# Fitting a nanobody to the surface of RelE toxin

The nanobody in this study covered a largely helical surface of the addiction module toxin RelE from Candidatus Saccharibacteria. Small alanines and serines lay beside larger hydrophobic side chains, with charged loop residues along one edge.

Target sequence: MLSFEQTPEFKKDLKALSKRWRSLESDIASAEAALRVIYSGEEEIYRQFFALNRATVITKTETAEAVKMRLDCKSIGNDKKTRLVFVAVKTEGTIRFVELYAKNQKPREDTKRIKKYLE

Starting nanobody: DVQLVESGGGLVQPGGSLRLSCAASGFPFGFAVMGWFRQAPGKEREFIGAILYFFRMTLYAVSEKGRFTISRDNSKNTLYLQMNSLRPEDTAVYYCAAYFYSISTSKFVRYWGQGTLVTVSS

Backbone model:
Amino acid sequence: MLSFEQTPEFKKDLKALSKRWRSLESDIASAEAALRVIYSGEEEIYRQFFALNRATVITKTETAEAVKMRLDCKSIGNDKKTRLVFVAVKTEGTIRFVELYAKNQKPREDTKRIKKYLE
Amino acid sequence: DVQLVESGGGLVQPGGSLRLSCAASGFPFGFAVMGWFRQAPGKEREFIGAILYFFRMTLYAVSEKGRFTISRDNSKNTLYLQMNSLRPEDTAVYYCAAYFYSISTSKFVRYWGQGTLVTVSS
Repeated sequence: MLSFEQTPEFKKDLKALSKRWRSLESDIASAEAALRVIYSGEEEIYRQFFALNRATVITKTETAEAVKMRLDCKSIGNDKKTRLVFVAVKTEGTIRFVELYAKNQKPREDTKRIKKYLE
Repeated sequence: DVQLVESGGGLVQPGGSLRLSCAASGFPFGFAVMGWFRQAPGKEREFIGAILYFFRMTLYAVSEKGRFTISRDNSKNTLYLQMNSLRPEDTAVYYCAAYFYSISTSKFVRYWGQGTLVTVSS
């Protein structure tokens, strides 16, 4: 059974960005619902999702992968500008939300943060 | 209250087509993951496919790719399953499902419809 966690750093990101984009909490909940299907263990579903270039595997280990993806939703008006970074730990069945950022405020993910949660 | 009401099941000959409908109400339709499952006699419930509306994509189990199409009508809050080239092994009860975050309970919840029977037989 897949479990979801938010890191302290992610919670701070979400709080800060939600001041500007009020739908982000519901958008994260929608992303979680979708990720539960994508990481259901059905290989074809996983393959179909990643083939559409909405998500990029940043780093991979034997037991985990770090992924960034677009929060691409018409209802929030910033669909191409926001990125969700998570670590999926296959041996635990856990997805950890690590970072949420606006592309116009920073160009890429925080690799130190990612390394911290890949261990 | 959440309602999912399937319709459109029935008896159809092999090679035929059916379109199932799932009328949905009582939840935030645009933020839910919605999909179709089926359960043949004596078997476990099987995933067919889902619409990830937030990502504007539809995903299918491998075995059903190409014959089945999932779509939705936003104006009617209705999910559809178009089934073509039906075979006797497609005989099952077909279920609509919705998965979303409930603000009132602070939990992810899944709802099932009552199902609609599809029988594929000569």

None of these nanobodies was made or assayed, so every structure and outcome is a computed prediction. Residues are numbered sequentially along each chain, without an antibody numbering scheme. Each trial mutated the best design so far, called the parent, and was compared with it.

## CDR2 and CDR1 along the helices

Trial 1 made L52V in CDR2, and predicted affinity was essentially unchanged. Leucine had touched target A34, V37 and I38, whereas the shorter valine reached only A34. Binder F55 picked up a contact with target I38, which may have offset the loss. The parent kept leucine.

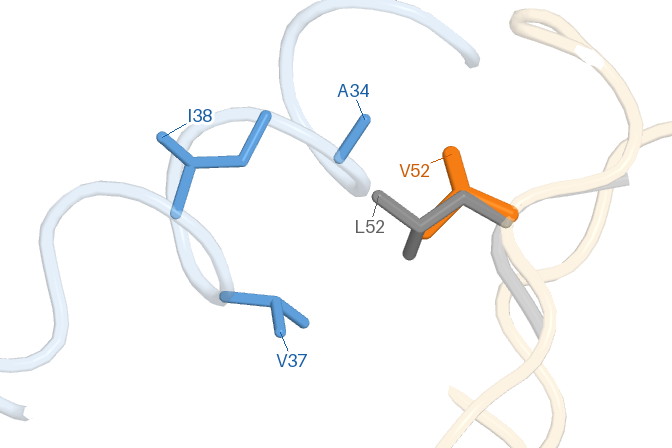
L52V is shown near target A34, V37 and I38, with the old side chain gray, the new one orange and target residues blue. Dashes in these pictures mark polar contacts in a single prediction; some don't hold up in repeat predictions, and the text doesn't count them.

Trial 2 combined R56N/L59F in CDR2 and was predicted to weaken binding. Binder R56 had sat near the like charge of target K74, and binder L59 against target I45 and Q48. The variant could not be placed reliably, and neither mutation could be blamed individually. Both were dropped.

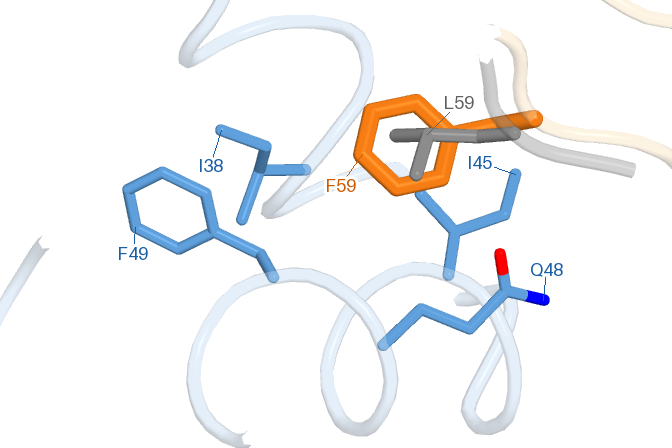
L59F is shown with target I38, I45, Q48 and F49.

In trial 3, F31S in CDR1 was predicted to strengthen binding. Phenylalanine had only grazed target S26, D27 and S30, and serine brushed S30 and A33 just as lightly. These faint contacts did not explain the gain. The variant became the parent.

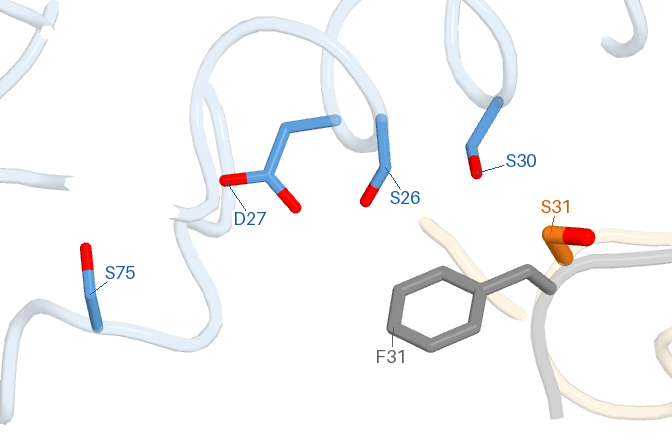
F31S is shown beside target S26, D27 and S30.

## CDR2 and CDR3 around the alanine-rich patch

Trial 4, F55Y in CDR2, was predicted to diminish binding sharply. Phenylalanine had nestled among target A31, A34, R54 and M69, with its backbone hydrogen-bonded to R54. Tyrosine gave no dependable model of the complex, perhaps because its hydroxyl was costly to bury in mostly nonpolar surroundings.

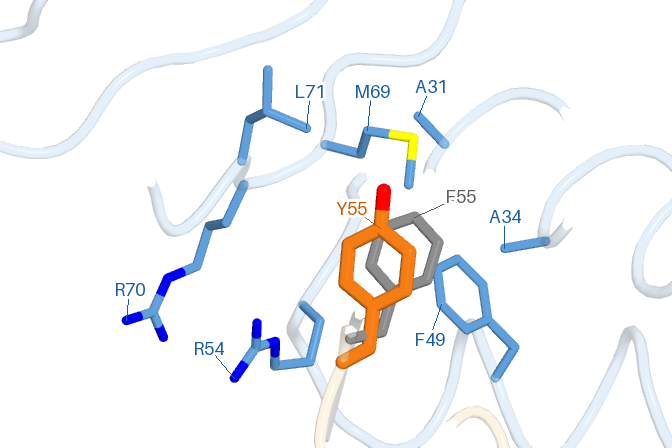
F55Y is shown among target A31, A34, R54 and M69.

With Y99K in CDR3, trial 5, predicted affinity was far lower. Tyrosine had rested on target A33 and R36 and hydrogen-bonded to the arginine. The new binding geometry was uncertain, but lysine plausibly sacrificed flat packing surface while bringing a positive charge toward another.

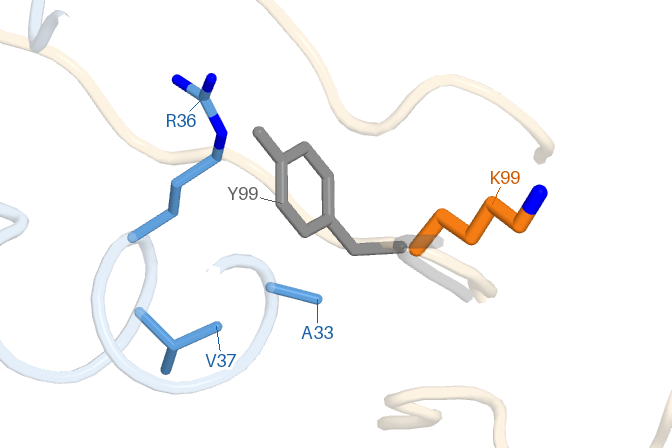
Y99K is shown with target A33, R36 and V37.

Trial 6 introduced F55L, which was predicted to bind about as tightly as the parent. Leucine gave up packing against target A31 and R54 but kept A34, M69 and the backbone hydrogen bond to R54. An aromatic ring therefore seemed dispensable here, although the parent retained it.

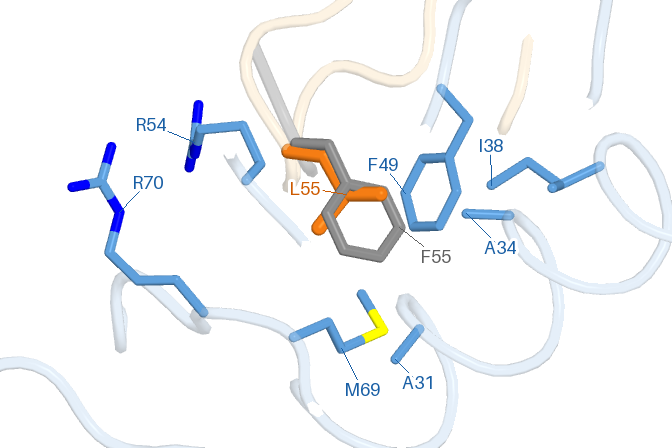
F55L is shown among target A31, A34, R54 and M69.

The CDR2 pair F54H/M57W, trial 7, was predicted to weaken binding greatly. Binder F54 had lain against target D27, S30 and L71, and binder M57 against target F49, L52 and R54. No trustworthy arrangement emerged, and the added polarity at one position could not be separated from the added bulk at the other.

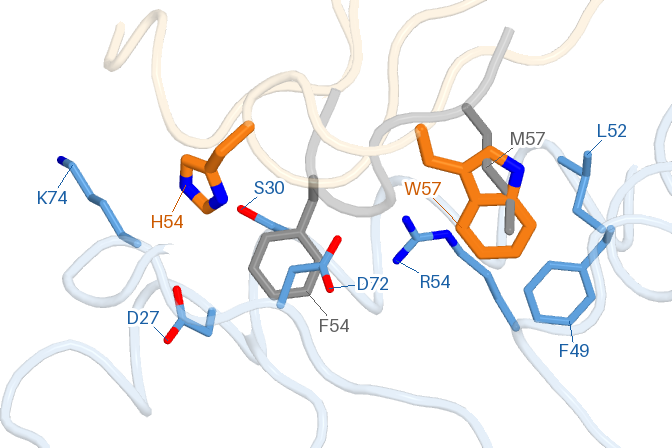
F54H/M57W is shown with target D27, S30, F49, L52 and R54.

Trial 8 tested F55V, and predicted affinity was much lower. The nanobody no longer settled into a well-defined position. Valine is hydrophobic like leucine, but it is shorter and branches next to the backbone, so it may have failed to span the space between target A34 and M69.

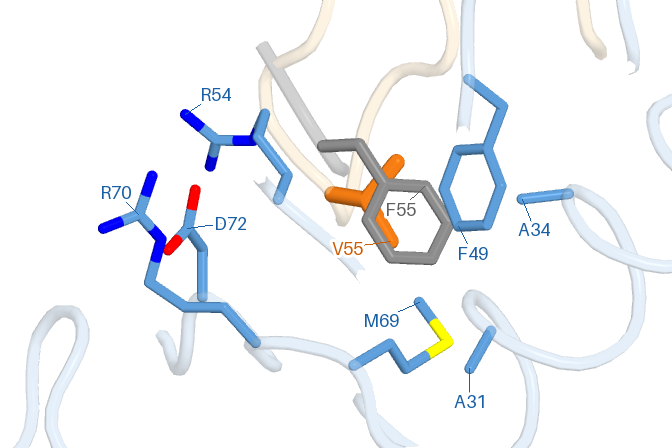
F55V is shown among target A31, A34, R54 and M69.

In trial 9, the F55W variant was predicted to bind more weakly. Tryptophan preserved the contacts of phenylalanine and added target L71, so lost contacts were not the explanation. The larger ring may have crowded the pocket: touching more residues need not mean fitting better.

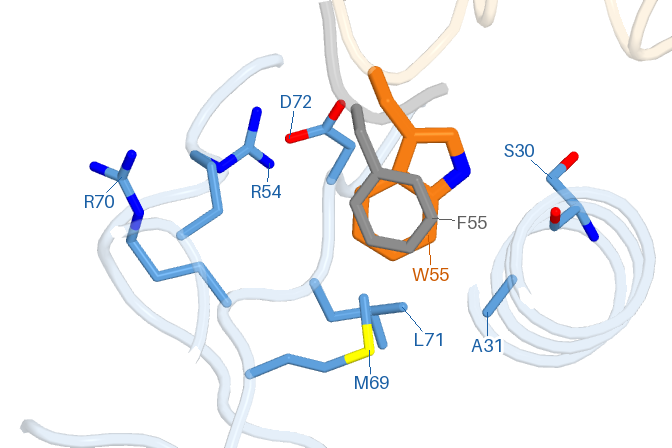
F55W is shown with target A31, R54, M69 and L71.

Trial 10 placed F108Q in CDR3, with little effect on predicted affinity. Glutamine still lay against target E32 and A33 and added a hydrogen bond to the backbone of target A29. Meanwhile, binder Y99 lost its contact with target A33 and its hydrogen bond to target R36. Gain and loss may have cancelled, and F108 stayed.

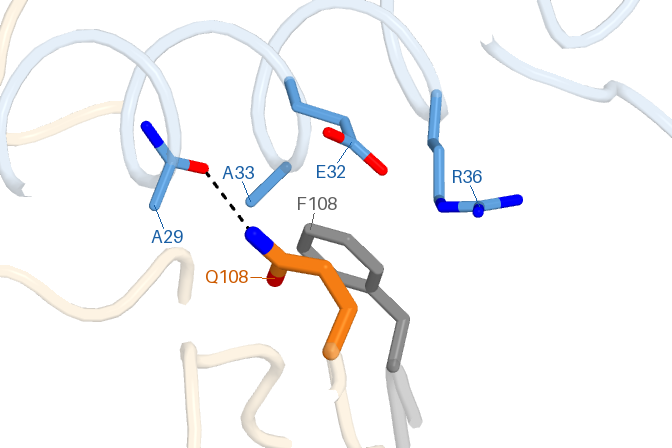
F108Q is shown beside target A29, E32, A33 and R36.

## Where the target helix meets the loop

Trial 11 joined F54A/Y99K and was predicted to diminish binding severely. It removed the rings that had met target D27, S30 and L71 on one side and target A33 and R36 on the other, leaving no reliable model. Because Y99K alone had been very damaging, this result said little about F54A.

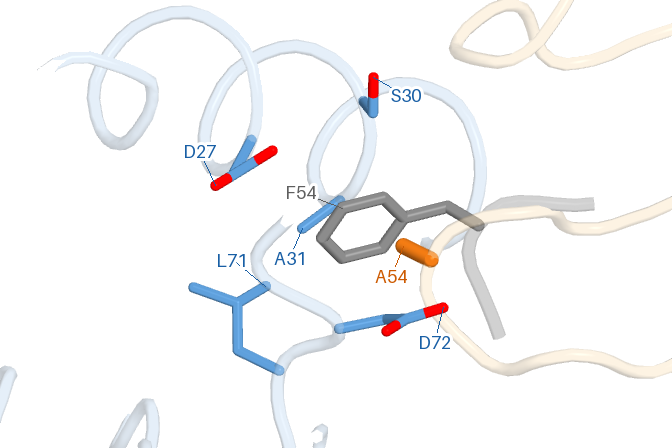
F54A is shown with target D27, S30, A31, L71 and D72.

With F54N in trial 12, the nanobody was predicted to bind far more weakly. Its placement was too uncertain to show what replaced the packing against target D27, S30 and L71. A polar amide may have been poorly repaid for shedding water at this site.

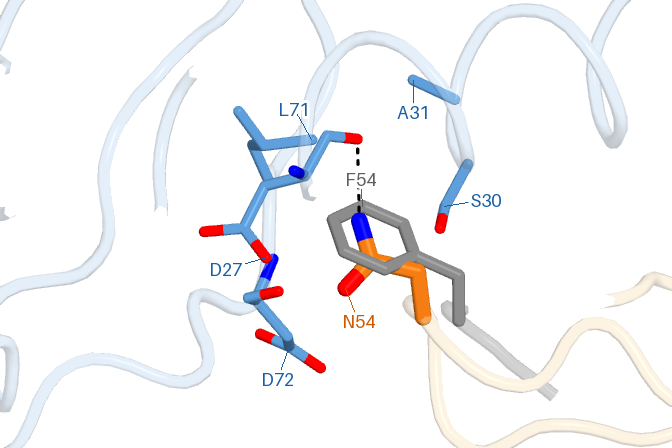
F54N is shown with target D27, S30, A31, L71 and D72.

Trial 13 paired S31F/F54A and was predicted to boost binding greatly. Alanine tucked against target S30 and A31, and its backbone hydrogen-bonded to that of target D72. The restored binder F31 now pressed against target S26, D27, S30 and K74, with a backbone hydrogen bond to S30. Binder G30 gained a backbone hydrogen bond to target K74, and binder F55 reached target L35 and I38.

This new parent differed from the start only by F54A. Removing that ring probably let both loops sit closer, giving the once marginal F31 a surface to rest on.

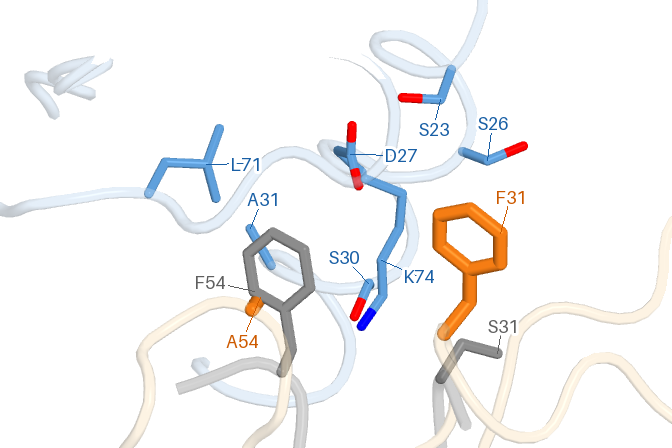
S31F/F54A is shown with target S26, D27, S30, A31, L71 and K74.

Trial 14 made Y53D in CDR2, and predicted affinity was much higher. Both side chains merely skirted target D72 and K74, and the contact changes lay elsewhere. Binder R56 moved away from the like charge of target R54, met target D79 and hydrogen-bonded to the backbone of target G77. Binder F55 exchanged target F49 and L71 for L84. Aspartate may have complemented target K74 or helped CDR2 resettle, and it was carried forward.

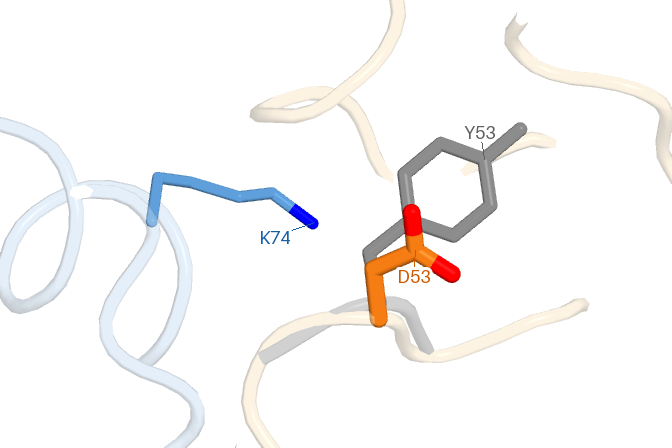
Y53D is shown beside target K74.

A54H, in trial 15, was predicted to weaken binding substantially. Histidine kept the backbone bond to target D72, touched target L71 and K74, and hydrogen-bonded to target D27 and S30. However, binder F55 lost target L84, while binder R56 lost its bond to target G77 and again approached target R54. The larger, polar side chain apparently disturbed its neighbours more than its own bonds could repay.

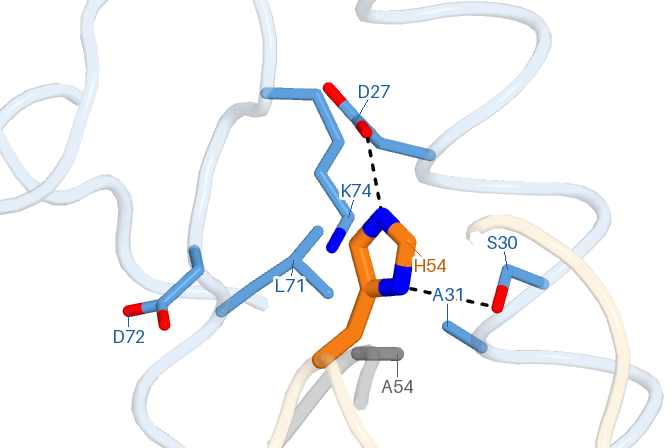
A54H is shown with target D27, S30, L71, D72 and K74.

Trial 16, F31W, left predicted binding about level. Tryptophan kept the contacts with target S26, S30 and K74 and replaced packing against target D27 with a hydrogen bond. The site seemed to accommodate either ring, and the parent kept phenylalanine.

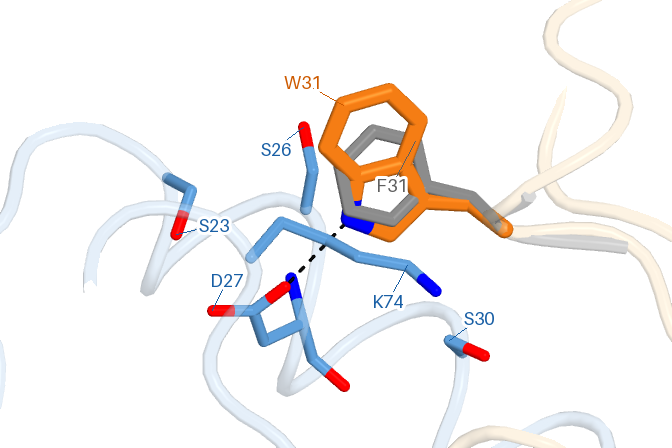
F31W is shown beside target S26, D27, S30 and K74.

## The flanks of the interface

In trial 17, L59S in CDR2 gave far lower predicted affinity. Leucine had covered target I45, Q48 and F49, whereas serine offered only a hydrogen bond to Q48. Binder M57 also lost touch with target R54. The polar bond was probably a poor substitute for covering hydrophobic surface.

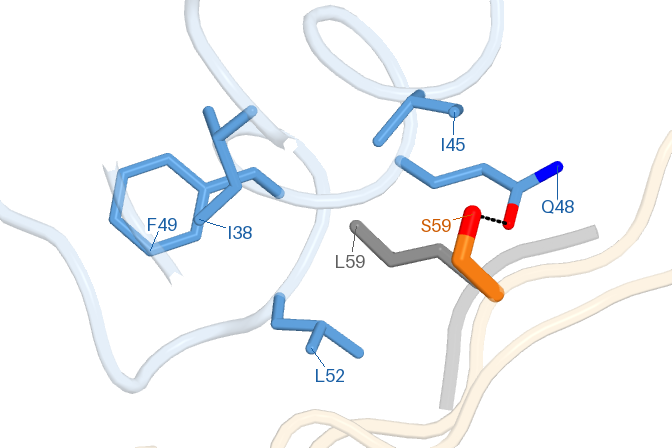
L59S is shown with target I45, Q48 and F49.

Trial 18 introduced F108G and was predicted to diminish binding. Phenylalanine had leaned on target E32, A33 and R36, while glycine made no lasting contact. Since glutamine had been tolerated in an earlier parent, reaching the helix seemed to matter more than being aromatic.

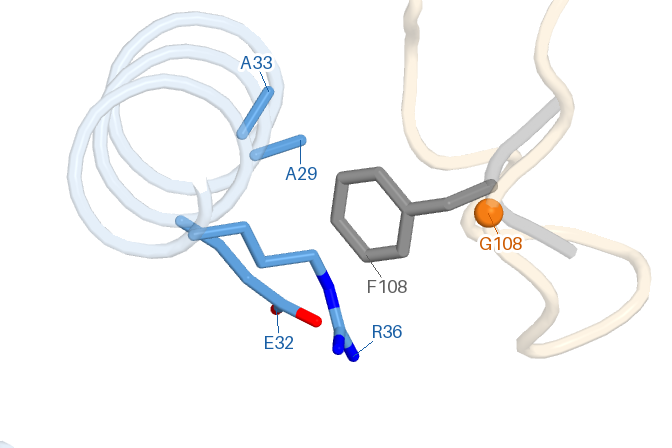
F108G is shown beside target A29, E32, A33 and R36.

## The whole interface

The best design was the parent established in trial 14. It carried Y53D/F54A relative to the start and was predicted to bind far more tightly, through a confidently modelled interface.

Final nanobody: DVQLVESGGGLVQPGGSLRLSCAASGFPFGFAVMGWFRQAPGKEREFIGAILDAFRMTLYAVSEKGRFTISRDNSKNTLYLQMNSLRPEDTAVYYCAAYFYSISTSKFVRYWGQGTLVTVSS

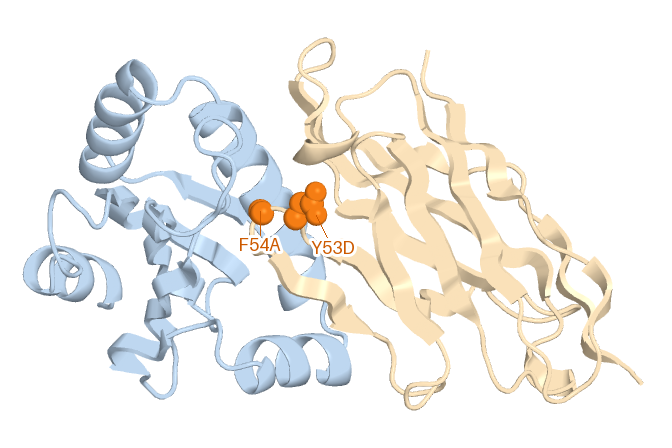
The final complex is shown with the target pale blue, the binder pale orange and the Y53D/F54A side chains as orange spheres.

Against this surface, the predictions favored a well-sized hydrophobic anchor at binder position 55, among target A31, A34, L35, I38, M69 and L84. Phenylalanine or leucine served in the parent where they were compared, while valine, tyrosine and tryptophan fared worse. Beside the anchor, the models preferred alanine at 54 and aspartate at 53, a combination that left binder R56 in a salt bridge with target D72. With that pair present, phenylalanine or tryptophan suited binder position 31.

Elsewhere on the binder, the predictions favored leucine at 59, tyrosine at 99 and a side chain at 108 long enough to reach the helix. They argued against asparagine or histidine at 54, serine at 59, lysine at 99 and glycine at 108. New side-chain hydrogen bonds brought no predicted benefit when they came at the expense of existing packing.